Client: The target is small ribosomal subunit protein bS6 from Chloroflexota: MSKNRIYELTVLIHPQLEEDARKQLVEQITKMVSVGEGADEQIAVTHWGSRSMAYEIKNSREAYYVYFEGPMDGSKIREVERQFTYNDDILRYLFVRKED

The starting antibody Fv, with each chain numbered sequentially, is: VH: QVQLQQSDAELVKPGASVKISCKASGYTYSIKTIHWVKQKPEQGLEWIGYIVIAYDITKYNEKFKGKATLTADKSSSTAYMQLNSLTSEDSAVYFCKMGILGYWGQGTTLTVSS VL: DIVMTQSQKFMSTSLGNRVSVTCKASQNVGRVLAWFQQKPGQSPKTLIYSTNYRASGVPDRFTGSGSGTDFTLTINNVQSEDLAEYFCQQQYSEPQTFGGGTKLEIK

Co-folded model of the target and the binder:
Amino acid sequence: MSKNRIYELTVLIHPQLEEDARKQLVEQITKMVSVGEGADEQIAVTHWGSRSMAYEIKNSREAYYVYFEGPMDGSKIREVERQFTYNDDILRYLFVRKED
Amino acid sequence: QVQLQQSDAELVKPGASVKISCKASGYTYSIKTIHWVKQKPEQGLEWIGYIVIAYDITKYNEKFKGKATLTADKSSSTAYMQLNSLTSEDSAVYFCKMGILGYWGQGTTLTVSS
Amino acid sequence: DIVMTQSQKFMSTSLGNRVSVTCKASQNVGRVLAWFQQKPGQSPKTLIYSTNYRASGVPDRFTGSGSGTDFTLTINNVQSEDLAEYFCQQQYSEPQTFGGGTKLEIK
Repeated sequence: MSKNRIYELTVLIHPQLEEDARKQLVEQITKMVSVGEGADEQIAVTHWGSRSMAYEIKNSREAYYVYFEGPMDGSKIREVERQFTYNDDILRYLFVRKED
Repeated sequence: QVQLQQSDAELVKPGASVKISCKASGYTYSIKTIHWVKQKPEQGLEWIGYIVIAYDITKYNEKFKGKATLTADKSSSTAYMQLNSLTSEDSAVYFCKMGILGYWGQGTTLTVSS
Repeated sequence: DIVMTQSQKFMSTSLGNRVSVTCKASQNVGRVLAWFQQKPGQSPKTLIYSTNYRASGVPDRFTGSGSGTDFTLTINNVQSEDLAEYFCQQQYSEPQTFGGGTKLEIK
């Protein structure tokens, strides 16, 4: 059985993305990283809000920070990172695997 | 292994302020979210708020705004909670907790003695 | 604020029995629900996170279940060291509120 681990994921979203579209993106991200059916409901999602960045990314010096914590499918992370790289609404991301 | 080491118990007079520390160790990653929780004897637990050390992001339970101030020192991976204008109602054990998954500190007992 | 209710303040059982500690949320919290064990004079210890994931070092006899508003911590084959207070916490929305606790006594 694939070992599911607790991860932290921080995603910096372009601040010009409207609230409804941002909510949809957050739901999509949650499903992309979840272990299986219904597991997206097991990930804690915290909206840290808009904050300034030290330098410009994709023509923005601000980002909307969203933090995810919970069980995620480690086998999906490389593909998820690839998809984030091609998403113009995502300025930056960071996965952190928690120890046990 | 993640460990949270809190500062020692405090005995203080009403009206004083106190600053409780919580040092995180055993991490190789920069993002640390430290939650603070209050427990009075024989009572439940109350969430005070959190601080994200790397970004100095704070969130407070509305009940504790003005009572508690959360700060952090990124270089030492240490979070602080200052409690102001102490009264006997502030006598409690205060815990720090890493993230929502709950690595807990050992607790800091605060006694406010009239 | 989401109110978490543990209707059973006290429970008493015998060694080897199965007990269920219940927790009810005033609003849907998905499955973002944790259980903690606190022995007298100690800090809480995480037992279960995300409804049904056991924390490291927690025996298999502890299981969690539920979704939405109704959650259960089940302790199979109760041991003497399970004498403790058990708290649920919703981690779905801020403020992240705790249940009032359930004290388990063992005979």

Consultant: All structures and binding outcomes here come from computational prediction, not from measurement.

Client: In the first round, what does VL E94R do to complex formation?

Consultant: Complex formation is predicted to be strongly disfavoured. E94, in CDR-L3, only grazes target T46, and with arginine no reliable binding pose emerges. The reversed charge or longer side chain may be responsible, but so light a contact explains little.

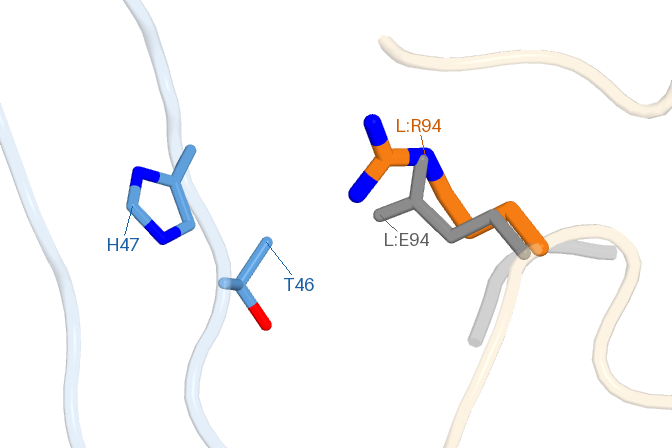
VL E94R overlaid on the earlier pose near target T46 and H47, with the old side chain gray, the new one orange and target residues blue. Only one of the repeated predictions is pictured each time, with dashes for its possible hydrogen bonds; the description keeps to bonds found in a majority of the models.

Client: Does VL S50L damage binding?

Consultant: It does; predicted binding suffers badly. S50, in CDR-L2, lies against target Q42 and P71 and hydrogen-bonds with Q42 through both residues' backbones. Leucine leaves the complex without a dependable pose, probably because it lacks the hydroxyl and crowds a close polar fit.

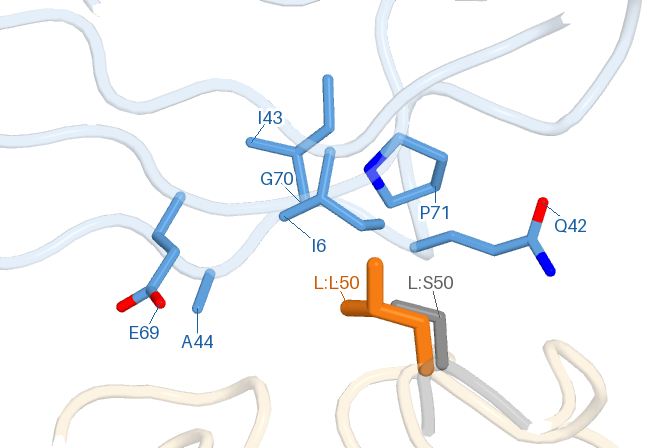
VL S50L overlaid on the earlier pose near target Q42 and P71.

Client: Is the VH I100Q version a better binder than the best design so far?

Consultant: No, it's predicted to be poorer. I100, in CDR-H3, packs against target A44 and E69, and its backbone hydrogen-bonds to E69. Glutamine keeps only the E69 packing. VH Y50 gains a hydrogen bond to target W48, but VH K59 loses one to the target H47 backbone. A branched, nonpolar side chain seems to seat this loop better.

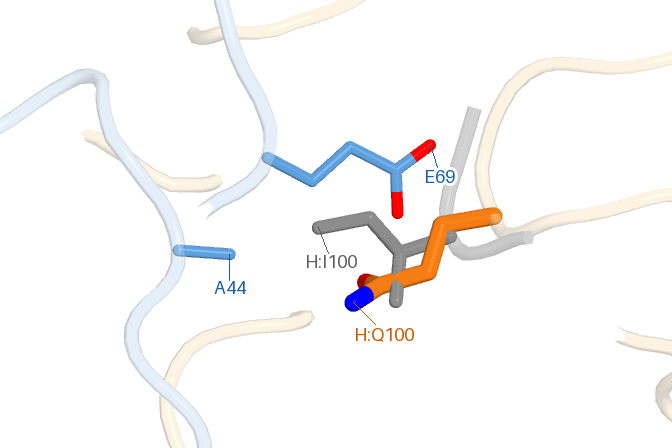
VH I100Q with target A44 and E69.

Client: Is the VH I57T variant a stronger binder?

Consultant: No, it's predicted to be far weaker. I57, in CDR-H2, rests on target W48 and R51, whereas the threonine variant has no convincing pose. Threonine is also branched, but shorter and polar, so it probably covers the tryptophan ring and the arginine's hydrocarbon stem less well.

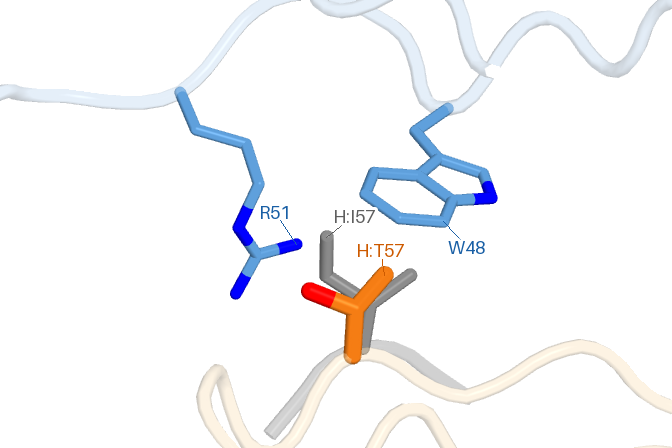
VH I57T overlaid on the earlier pose near target W48 and R51.

Client: How does VH A54R affect complex formation?

Consultant: It is predicted to be heavily disfavoured. A54, in CDR-H2, has no persistent target contact, yet arginine leaves the binding pose uncertain. The contacts don't explain this, though a long, charged side chain might disturb the loop.

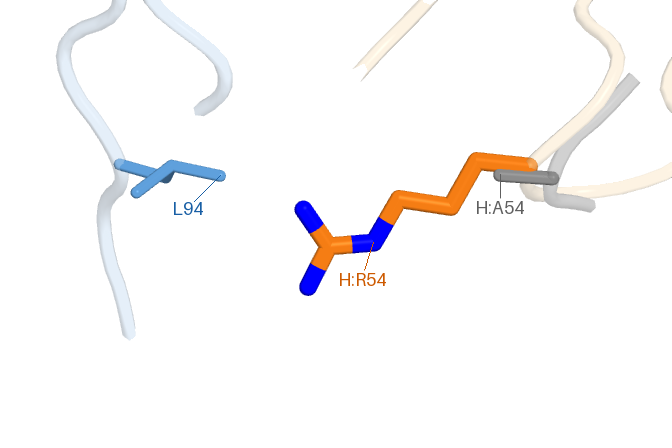
VH A54R overlaid on the earlier pose near target L94.

Client: Does VH I31P harm binding?

Consultant: It doesn't; predicted binding improves. In CDR-H1, I31 packs against target Y67. Proline instead meets target W48, and neighbouring VH S30 gains a hydrogen bond to target E8. Proline's ring suits an aromatic surface, and its restricted backbone may hold S30 in place. This becomes the best design so far, and later rounds build on it.

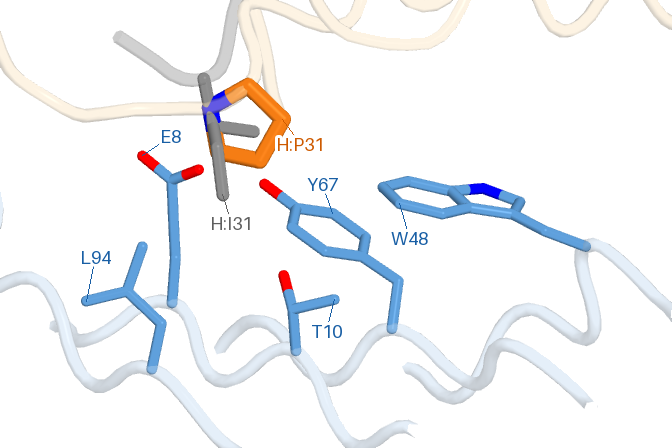
VH I31P with target E8, W48 and Y67.

Client: Does VH I100H make a better binder than that?

Consultant: No, a much poorer one in the prediction. I100 now touches target I6 as well as A44 and E69, and retains its backbone hydrogen bond. With histidine, no pose can be trusted. Like the glutamine result, this suggests that the site prefers an aliphatic side chain to a polar one.

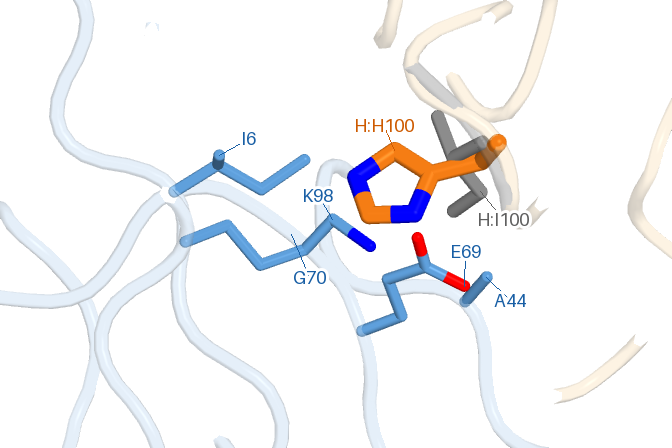
VH I100H overlaid on the earlier pose near target I6, A44 and E69.

Client: Is the VH L101F variant stronger?

Consultant: No, it's expected to bind far more weakly. L101, in CDR-H3, sits against target I6 and K98, and phenylalanine yields no settled pose. Both side chains are hydrophobic, so shape is the likelier problem: a broad, rigid ring may not fit where leucine does.

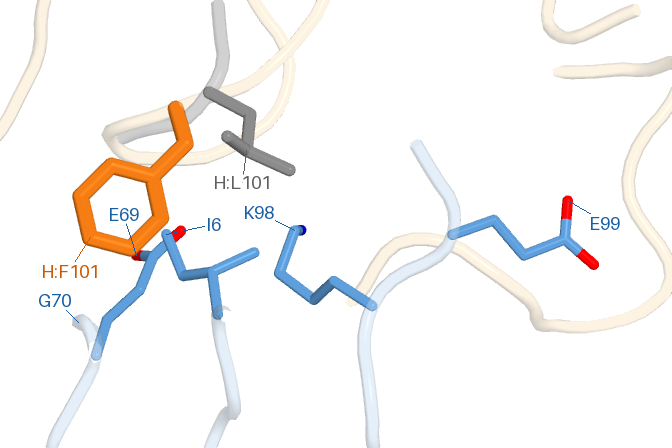
VH L101F overlaid on the earlier pose near target I6 and K98.

Client: What is the effect of VH T33L on complex formation?

Consultant: Complex formation is predicted to be favoured. T33, in CDR-H1, only brushes target W48 and Y67, while leucine packs against Y67. Its longer nonpolar side chain probably fills space beside the ring. The design improves even though VL R31 loses its packing on target E41 and VL Y53 its packing on target Q42. T33L is carried forward with I31P.

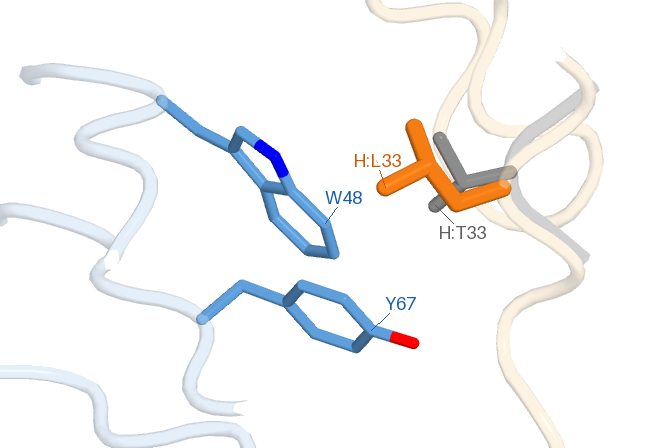
VH T33L with target W48 and Y67.

Client: Does VH P31E damage binding?

Consultant: It does; predicted binding drops sharply. P31 by now contacts both target W48 and Y67, but glutamate merely skims target L94, and the bond from VH S30 to target E8 disappears. The two VL contacts lost last round return without making up for it. Glutamate probably suits the aromatic patch less than isoleucine or proline does, and E8 may repel it.

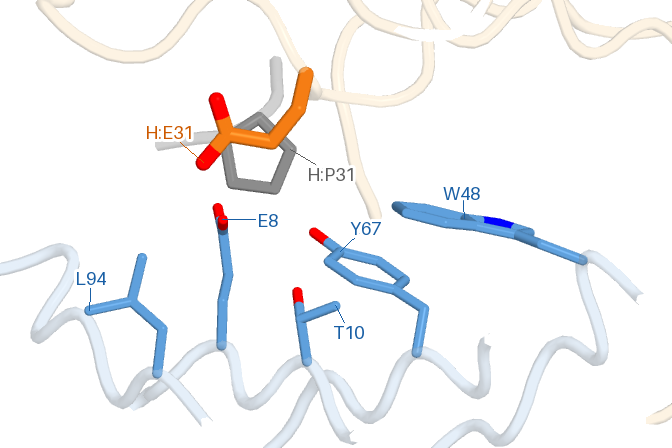
VH P31E with target E8, W48, Y67 and L94.

Client: Is the VL Y53M version better than the best design so far?

Consultant: No, they're predicted to be on par. Y53, in CDR-L2, lies on target P71. Methionine touches target N4 instead, and VL R31 regains its packing on target E41. These contacts appear to be an even trade, and tyrosine stays.

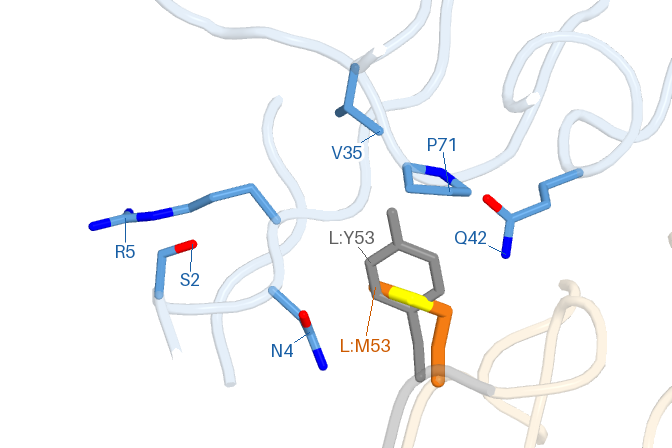
VL Y53M with target N4 and P71.

Client: Does VL A55S give a stronger binder?

Consultant: No, it's predicted to bind about as well. Neither alanine nor serine keeps up a target contact from this CDR-L2 position, so the added hydroxyl seems to have nothing to engage. Alanine is retained.

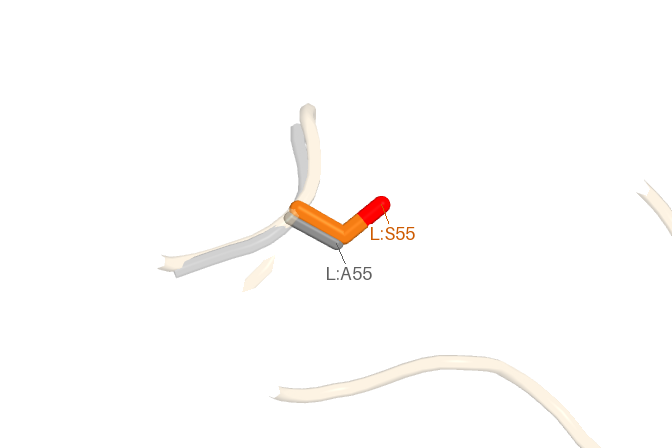
Close-up of VL A55S, with no target residue near enough to be drawn.

Client: What does VH D56G do to complex formation?

Consultant: It is predicted to leave it essentially unaffected. D56, in CDR-H2, has only a glancing contact with target R51, and glycine has no lasting one. Despite their opposite charges, D56 and R51 apparently add little as a pair. The substitution is not kept.

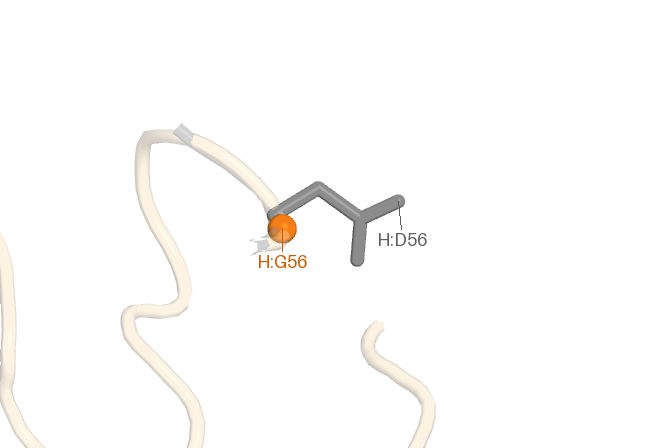
Close-up of VH D56G, with no target residue near enough to be drawn.

Client: Does VL N52R hurt binding?

Consultant: It does; predicted binding suffers. N52, in CDR-L2, hydrogen-bonds to target Q42, while arginine finds no steady partner. The VL S50 backbone also loses its bond to Q42, and VH I100 comes away from target I6. New packing of VL V32 on target I43 and VL Y49 on target P71 doesn't compensate. The short amide seems better placed to support the bonds around Q42.

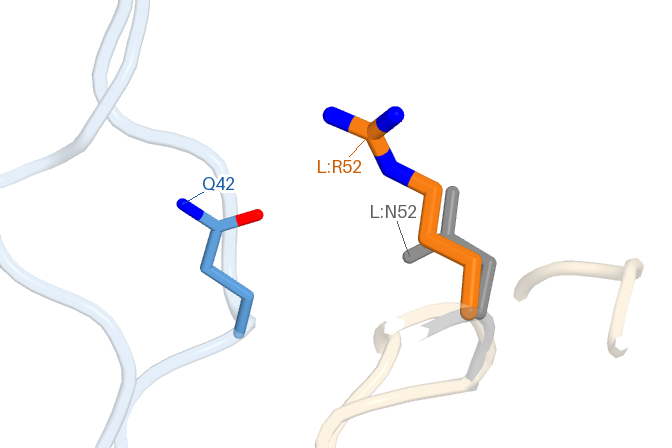
VL N52R with target Q42.

Client: Is the VL G30R version better than the best design so far?

Consultant: Yes, it's predicted to be the better binder. G30, in CDR-L1, hardly reaches target E41. Arginine packs against it, as VL R31 now does too, although VH I100 loses contact with target I6. A long, positive side chain plausibly suits this acidic residue, though no salt bridge is evident. G30R is carried forward.

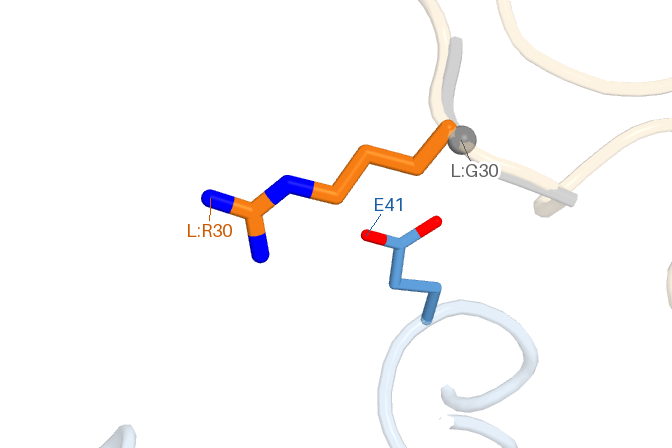
VL G30R with target E41.

Client: Is the VL Y49W variant a stronger binder?

Consultant: No, predicted binding is about the same. Y49, a framework residue, packs against target I6. Tryptophan keeps that contact and extends to target G70 and P71. The larger ring seems to fit, but the extra contact brings no clear gain, so tyrosine stays.

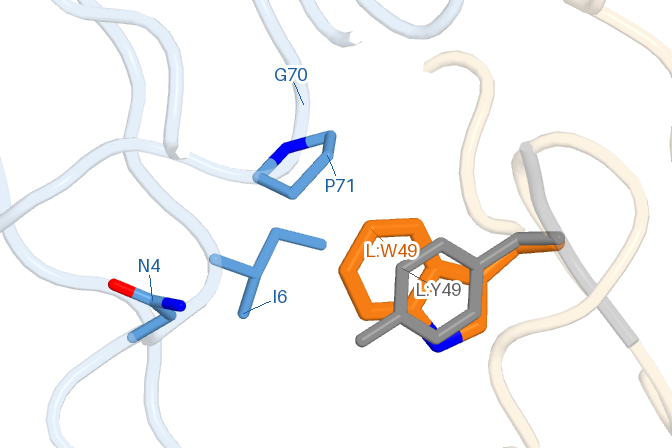
VL Y49W with target I6, G70 and P71.

Client: Which design is best overall?

Consultant: The one combining VH I31P/T33L with VL G30R. It has a confidently modelled interface and is predicted to bind far better than the starting design.

Its sequence is: VH: QVQLQQSDAELVKPGASVKISCKASGYTYSPKLIHWVKQKPEQGLEWIGYIVIAYDITKYNEKFKGKATLTADKSSSTAYMQLNSLTSEDSAVYFCKMGILGYWGQGTTLTVSS VL: DIVMTQSQKFMSTSLGNRVSVTCKASQNVRRVLAWFQQKPGQSPKTLIYSTNYRASGVPDRFTGSGSGTDFTLTINNVQSEDLAEYFCQQQYSEPQTFGGGTKLEIK

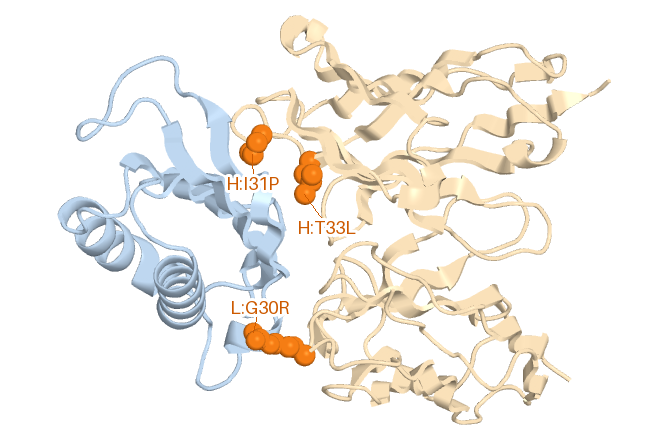
The final complex, with the target pale blue, the binder pale orange and the side chains that differ from the start as orange spheres.

Client: What does this target want from a binder?

Consultant: The predictions favour nonpolar cover for the target's aromatic strand residues. VH P31, Y50, V52, Y55 and I57 gather around target W48, VH L33 lies on target Y67, and VH S30 hydrogen-bonds to target E8 alongside. In CDR-H3 they favour aliphatic side chains: VH I100 at target E69, where its backbone also bonds, and VH L101 against target I6 and K98.

Around target E41 and Q42, they favour polar partners: arginine at VL 30, beside R31, for E41, and the small hydrogen-bonding VL S50 and N52 for Q42.

They disfavour glutamate at VH 31, threonine at VH 57, glutamine or histidine at VH 100, phenylalanine at VH 101 and leucine at VL 50. Arginine is no general remedy, since it lowers predicted binding at VH 54, VL 52 and VL 94, even where the original residue has little or no target contact. VL 49, 53 and 55 and VH 56 tolerate the substitutions tried, but offer no predicted gain from them.